# Mutating a nanobody against a HicB-family protein

The target is a predicted nuclease of the RNase H fold, HicB family, from Methylobacteriaceae.

Target sequence, possibly a single domain: MQGYIAIIQPPDSSGEYAVVFPDVPGCASCGETFASAVEAGREALSLHLGSMRADGEALPVARSYETILADPDWAEERQGATLQLITPRALTGERVRVNITIDKGLLRQADEAAQARGLTRSGLIEDALAATIGA

Starting nanobody, numbered sequentially along the chain: QVQLVESGGRLVQTGGSLRLSCAASGDTSNIERMGWFRQAPGKEREFVAAIIVDNGRTYYADSVAGRFTISRDNAKNTVALQMNSLKPEDTAIYYCAAFSRTRGRRFYFYWGQGTQVTVSS

The predicted pose of the binder on its target:
Amino acid sequence: MQGYIAIIQPPDSSGEYAVVFPDVPGCASCGETFASAVEAGREALSLHLGSMRADGEALPVARSYETILADPDWAEERQGATLQLITPRALTGERVRVNITIDKGLLRQADEAAQARGLTRSGLIEDALAATIGA
Amino acid sequence: QVQLVESGGRLVQTGGSLRLSCAASGDTSNIERMGWFRQAPGKEREFVAAIIVDNGRTYYADSVAGRFTISRDNAKNTVALQMNSLKPEDTAIYYCAAFSRTRGRRFYFYWGQGTQVTVSS
């Protein structure tokens, strides 16, 4: 999965983080916490790119962190902000049932992380696998 | 600096249709995206639909795809949400939202106060 650099601005008086993607114009999200803003950004990115694919459009070119950091068009927006690579969710085909054995303590931590991100156990596992094998 | 006013929320029967409208006023020239979110009692706010201002691209949450249609009208500062085949699960407060970007400034999300949609069985 091709990831895109997000600019994540800290909250102002509104109390929400704002997330935008320099290489995906109009793609934006927000959240009350940094973690929820990142996950809302992942959802927004996934839907936006999915709509582009459905229309037969080429996906935007994803520029590197270093290129975005040096881009003068975004200099003011990234002051005080976090730049983070966000990968869209893998486009799912047919889901299949698999059986695995995982350390019980790790699985508990994974379930807690999934809940914090608004994901199911399966969703977190799929995201982690996509990140590992798509690197 | 952007004000959003929703209208059109009311009680409808399952299977019915409803059209929501949202008018944006104030400093609207830098709005890049408009859309709808909803929040049911006891649940987190969820995305419903969005339209990208400069190219008209739309996208929808899976739960409403094929039933709801977002559009901009001739005023360009007004978006509508046509909701067909309504289900009790669509009951929520519907919020209009706008994303604004001015080059060289902070990004902003603006929110309306919401309009109640109730779908009775």

The structures and effects described here are a model's predictions, and none has been verified by experiment.

## CDR3 and the target's strands

Step 1 pairs T58Y with F99I. The binder's T58, in CDR2, makes a backbone hydrogen bond to target S51, while F99, in CDR3, rests against target V20 and A28. For this binder, the pair is predicted to hinder binding severely. The model cannot place the variant with confidence. A branched isoleucine may cover that hydrophobic patch poorly, but this step cannot separate the two mutations.

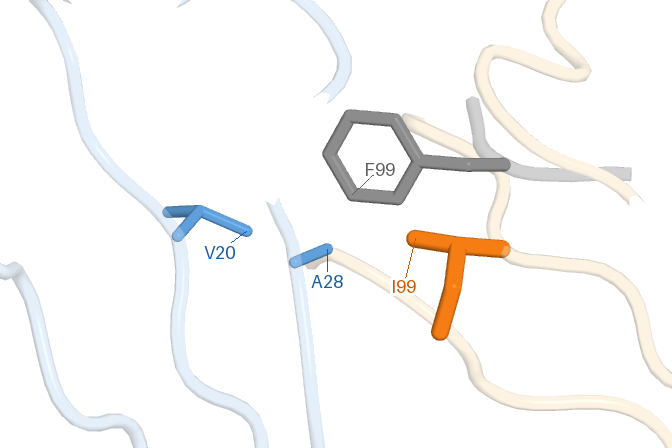
F99I beside target V20 and A28, with the old side chain in gray, the new one in orange and target residues in blue. The close-ups each come from a single predicted structure, whose polar contacts are dashed; the text goes by what most predictions agree on, which may be fewer bonds.

Step 2 is R105G, at a CDR3 arginine that only grazes target E76 and E77. Predicted binding improves, and this becomes the best design so far. G105 makes a backbone hydrogen bond to target Q9. Glycine can adopt backbone angles that other residues resist, which probably lets the loop settle against that strand.

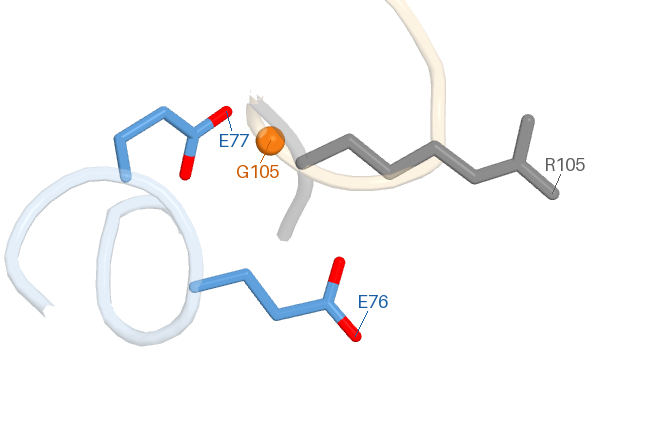
R105G with target E76 and E77.

Step 3 tries F107Y. The binder's F107 lies among target I7, Q9, A18, V20, W74 and E77, and its backbone hydrogen-bonds to Q9. The modelled complex is about as tight as that of the best design so far, so F107 stays. Tyrosine keeps the hydrogen bond and the packing on V20 and E77 but loses the other contacts. Small gains nearby, including a salt bridge from binder R101 to target E76, may compensate.

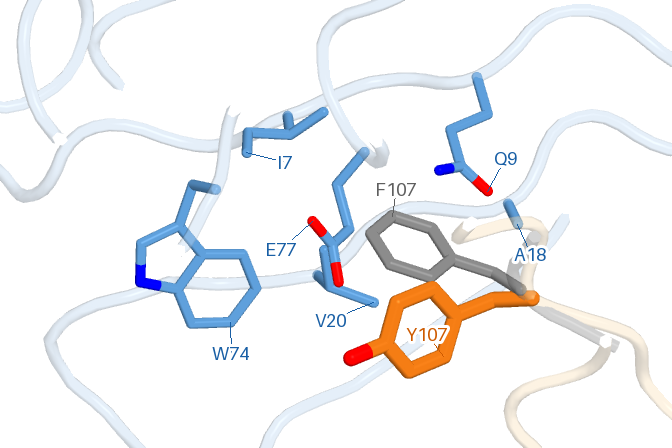
F107Y among target I7, Q9, A18, V20, W74 and E77.

Step 4 combines R106D and F107E. Next to F107 and its pocket, the binder's R106 forms a salt bridge with target D12 and hydrogen bonds to Q9 and the P10 backbone. Predicted binding is far weaker than for the best design so far, and no reliable pose emerges. Charge is a plausible cause: the new carboxylates would face acidic target D12 and E77, and one would occupy a largely hydrophobic site.

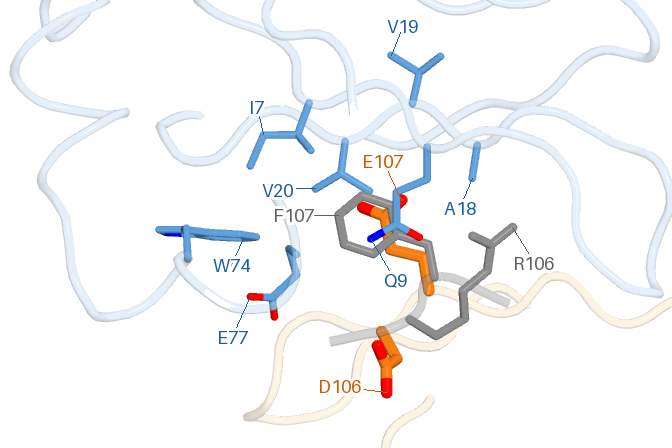
F107E and R106D, laid onto the earlier design's pose, near target Q9, V20, W74 and E77.

Step 5 makes G105W and Y108F. The binder's G105 holds the backbone bond to target Q9, and Y108 just brushes target D12. With both mutations, the binder is expected to grip more loosely than the best design so far. F108 still brushes D12, but W105 loses the Q9 bond and only skims target E76 and E77, as arginine did. That fits the idea that the loop needs glycine here.

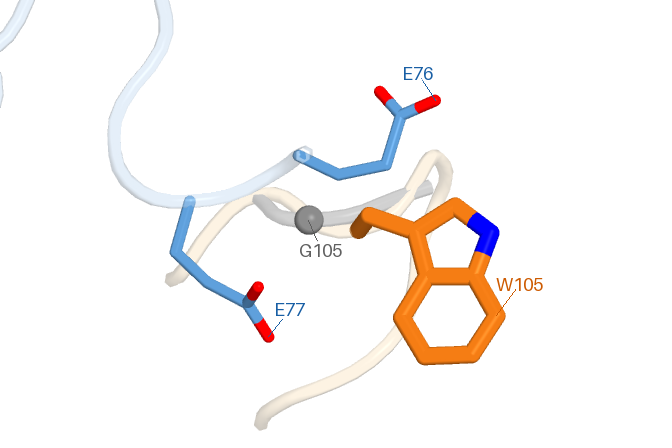
G105W with target E76 and E77.

## Around the target's G26 and A28

Step 6 pairs I52V with Y108T. The binder's I52, in CDR2, sits against target G26, while Y108 has only its faint contact with target D12. The computed outcome is a gain, making this the best design so far. V52 still sits against G26, and T108 has no lasting contact with the target. The contacts do not explain the improvement, and neither mutation can claim it alone.

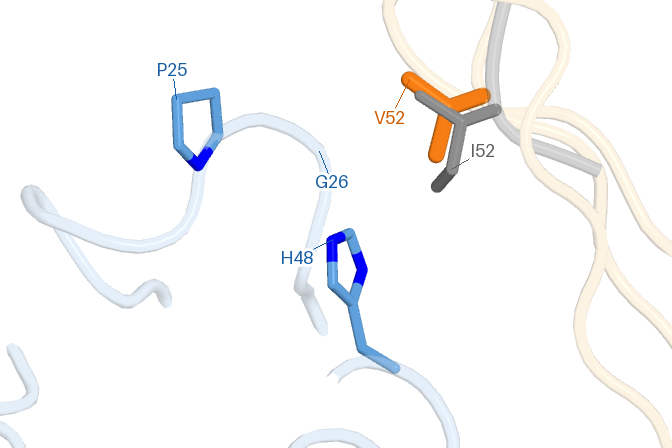
I52V near target P25, G26 and H48.

Step 7 tries G105D and F109L. The binder's G105 bonds to target Q9, and F109 lies across the target strand at A28, S29 and C30. Together, these mutations are predicted to hinder binding greatly. D105 gives up the Q9 bond and brings a negative charge near target E76 and E77, while L109 reaches only C30. Either change could contribute to the loss.

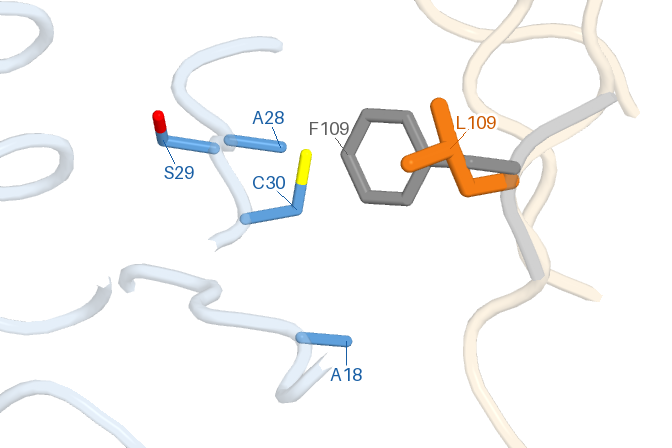
F109L beside target A18, A28, S29 and C30.

Step 8 combines V52A and F99Y, at the binder residues covering target G26 and the V20 and A28 patch, respectively. Modelled binding falls sharply. A52 no longer holds contact with the target. Y99 keeps its packing, but binder R33 shifts its hydrogen bonding from the target's A28 backbone to the G26 backbone and H48. Alanine may leave a gap, or the tyrosine hydroxyl may suit the patch poorly.

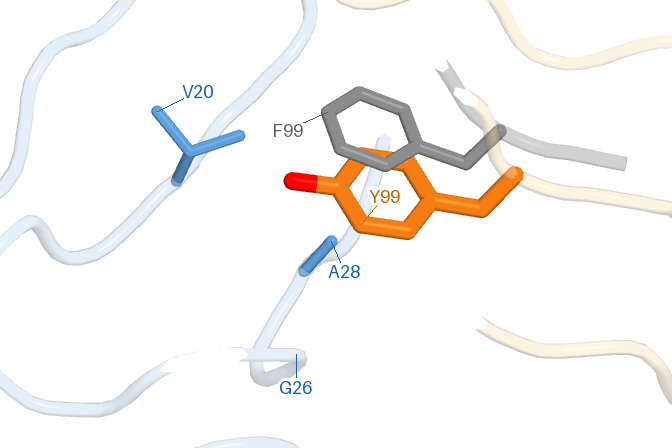
F99Y with target V20, G26 and A28.

## CDR1 and the CDR3 loop

Step 9 makes E32L and R33N in CDR1. The binder's E32 has no stable target contact, while R33 leans on target A28 and hydrogen-bonds to its backbone. The new complex is predicted to be tighter, and it becomes the best design so far. N33 bonds to the target's G26 backbone instead, and L32 stays clear of the target. A compact, neutral amide may fit here better than arginine, though removing E32's charge could also help near this acidic target.

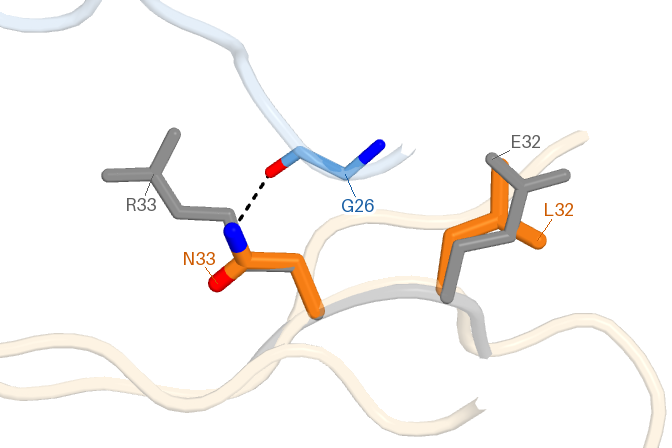
R33N and E32L near target G26, with the old binder laid onto the new pose.

Step 10 pairs S100V with F107Y. The binder's S100 makes no consistent contact, and F107 now touches target V20, W74 and E77 while bonding to Q9. Computed binding is on par with the best design so far, which stays in place. V100 adds no contact, and Y107 loses only W74. The site again seems to accept either ring.

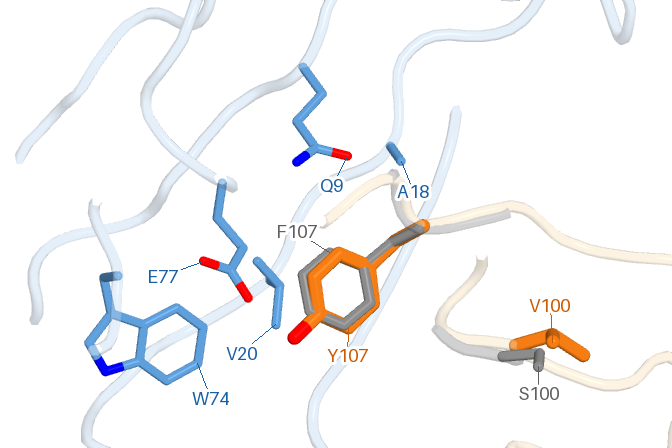
F107Y and S100V, with target Q9, A18, V20, W74 and E77.

Step 11 tries N33Q and R106L. The binder's N33 bonds to the target's G26 backbone. R106 touches target Q9, pairs with D12 and bonds to the P10 and E16 backbones. The variant is expected to grip about as tightly as the best design so far, and is not kept. Q33 preserves the G26 bond, while L106 merely grazes Q9. R106's polar network may be worth less than it looks, perhaps because water competes for such bonds, unless Q33 masks a loss.

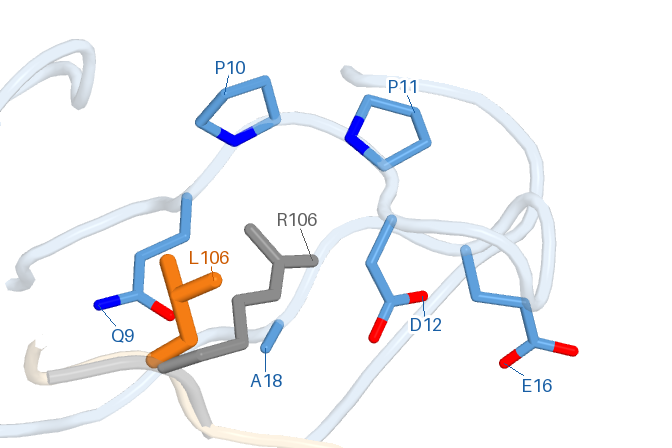
R106L near target Q9, P10, D12 and E16.

## The Q9 strand and the target's helices

Step 12 is F107P, replacing the binder residue that bonds to target Q9 and nestles against V20, W74 and E77. The predicted outcome is a large loss. P107 still touches Q9, V20 and E77, but the backbone bonds to Q9 from both binder positions 105 and 107 disappear. Proline has no backbone NH and restricts the chain's shape, so it probably disrupts the loop's pairing with the strand.

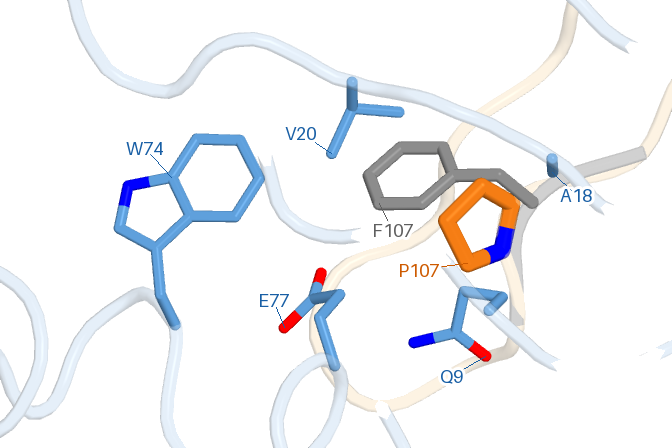
F107P among target Q9, A18, V20, W74 and E77.

Step 13 combines G104S and F109I. The binder's G104 lightly touches target E76, and F109 spans target A28, S29 and C30. The pair is predicted to be binding-neutral and is set aside. S104 remains peripheral and I109 reaches only C30, while binder F99 picks up target A18 and binder R101 pairs with target E76. Leucine at 109 lost the same contacts, so step 7's drop may owe more to G105D.

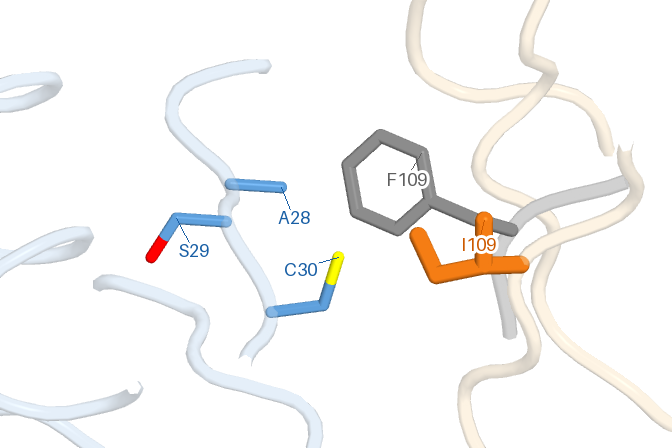
F109I beside target A28, S29 and C30.

Step 14 makes R57W and G105I. The binder's R57, in CDR2, lies against target H48 and M52, hydrogen-bonds to S51 and forms salt bridges with D55 and E57. G105 bonds to target Q9. Predicted binding is much reduced. W57 rests on S51 and M52 without those polar interactions, and I105 loses the Q9 bond, like every other side chain tried there. Both losses may matter.

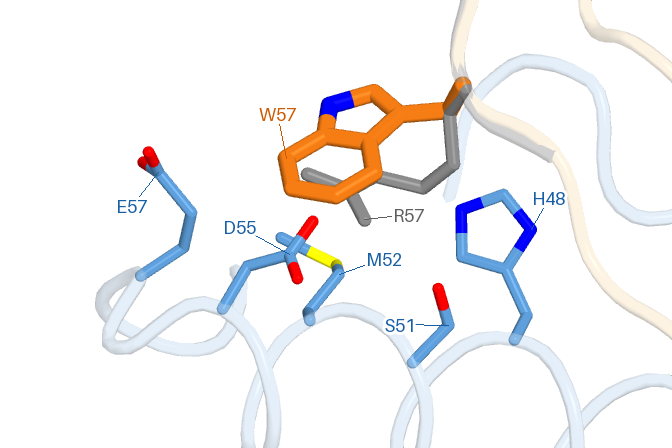
R57W with target H48, S51, M52, D55 and E57.

Step 15 pairs T58Y with F107L. The binder's T58 and F107 make backbone bonds to target S51 and Q9, respectively, and F107 also contacts V20, W74 and E77. The modelled complex is about as tight as that of the best design so far, so neither mutation is kept. Both backbone bonds survive, and L107 still reaches V20 and E77, suggesting that a ring is optional. With Y58 tolerated here, F99I becomes the likelier cause of step 1's loss, although the surrounding design differs.

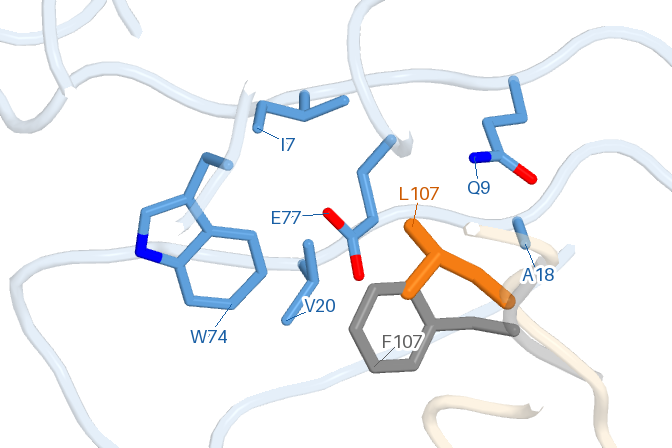
F107L among target I7, Q9, A18, V20, W74 and E77.

## The whole interface

The best design overall comes from step 9 and carries E32L, R33N, I52V, R105G and Y108T. It is predicted to bind far better than the starting nanobody, with a confidently modelled interface.

Final sequence: QVQLVESGGRLVQTGGSLRLSCAASGDTSNILNMGWFRQAPGKEREFVAAIVVDNGRTYYADSVAGRFTISRDNAKNTVALQMNSLKPEDTAIYYCAAFSRTRGGRFTFYWGQGTQVTVSS

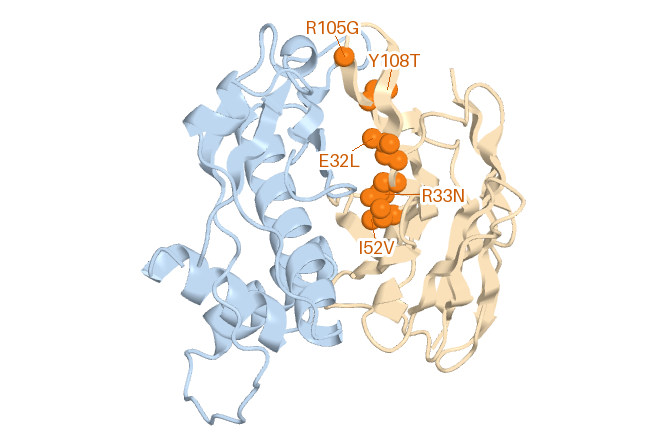
The final complex, with the target in pale blue, the binder in pale orange and side chains that differ from the start as orange spheres.

The predictions favor a CDR3 whose backbone pairs with target Q9. That calls for glycine at binder position 105 and a sizeable hydrophobic residue at 107, where phenylalanine, tyrosine and leucine all serve. They also favor phenylalanine at 99 over target V20 and A28, and arginine at 57 facing target D55 and E57, though both positions were changed only alongside other mutations.

Near target G26, the favored binder residues are valine at 52 and a neutral amide at 33. Binder positions 58, 100, 104, 106 and 109 appear to allow some variation. The models argue against any side chain at 105, proline at 107, and acidic residues along 105 to 107, where the target presents negative charges of its own.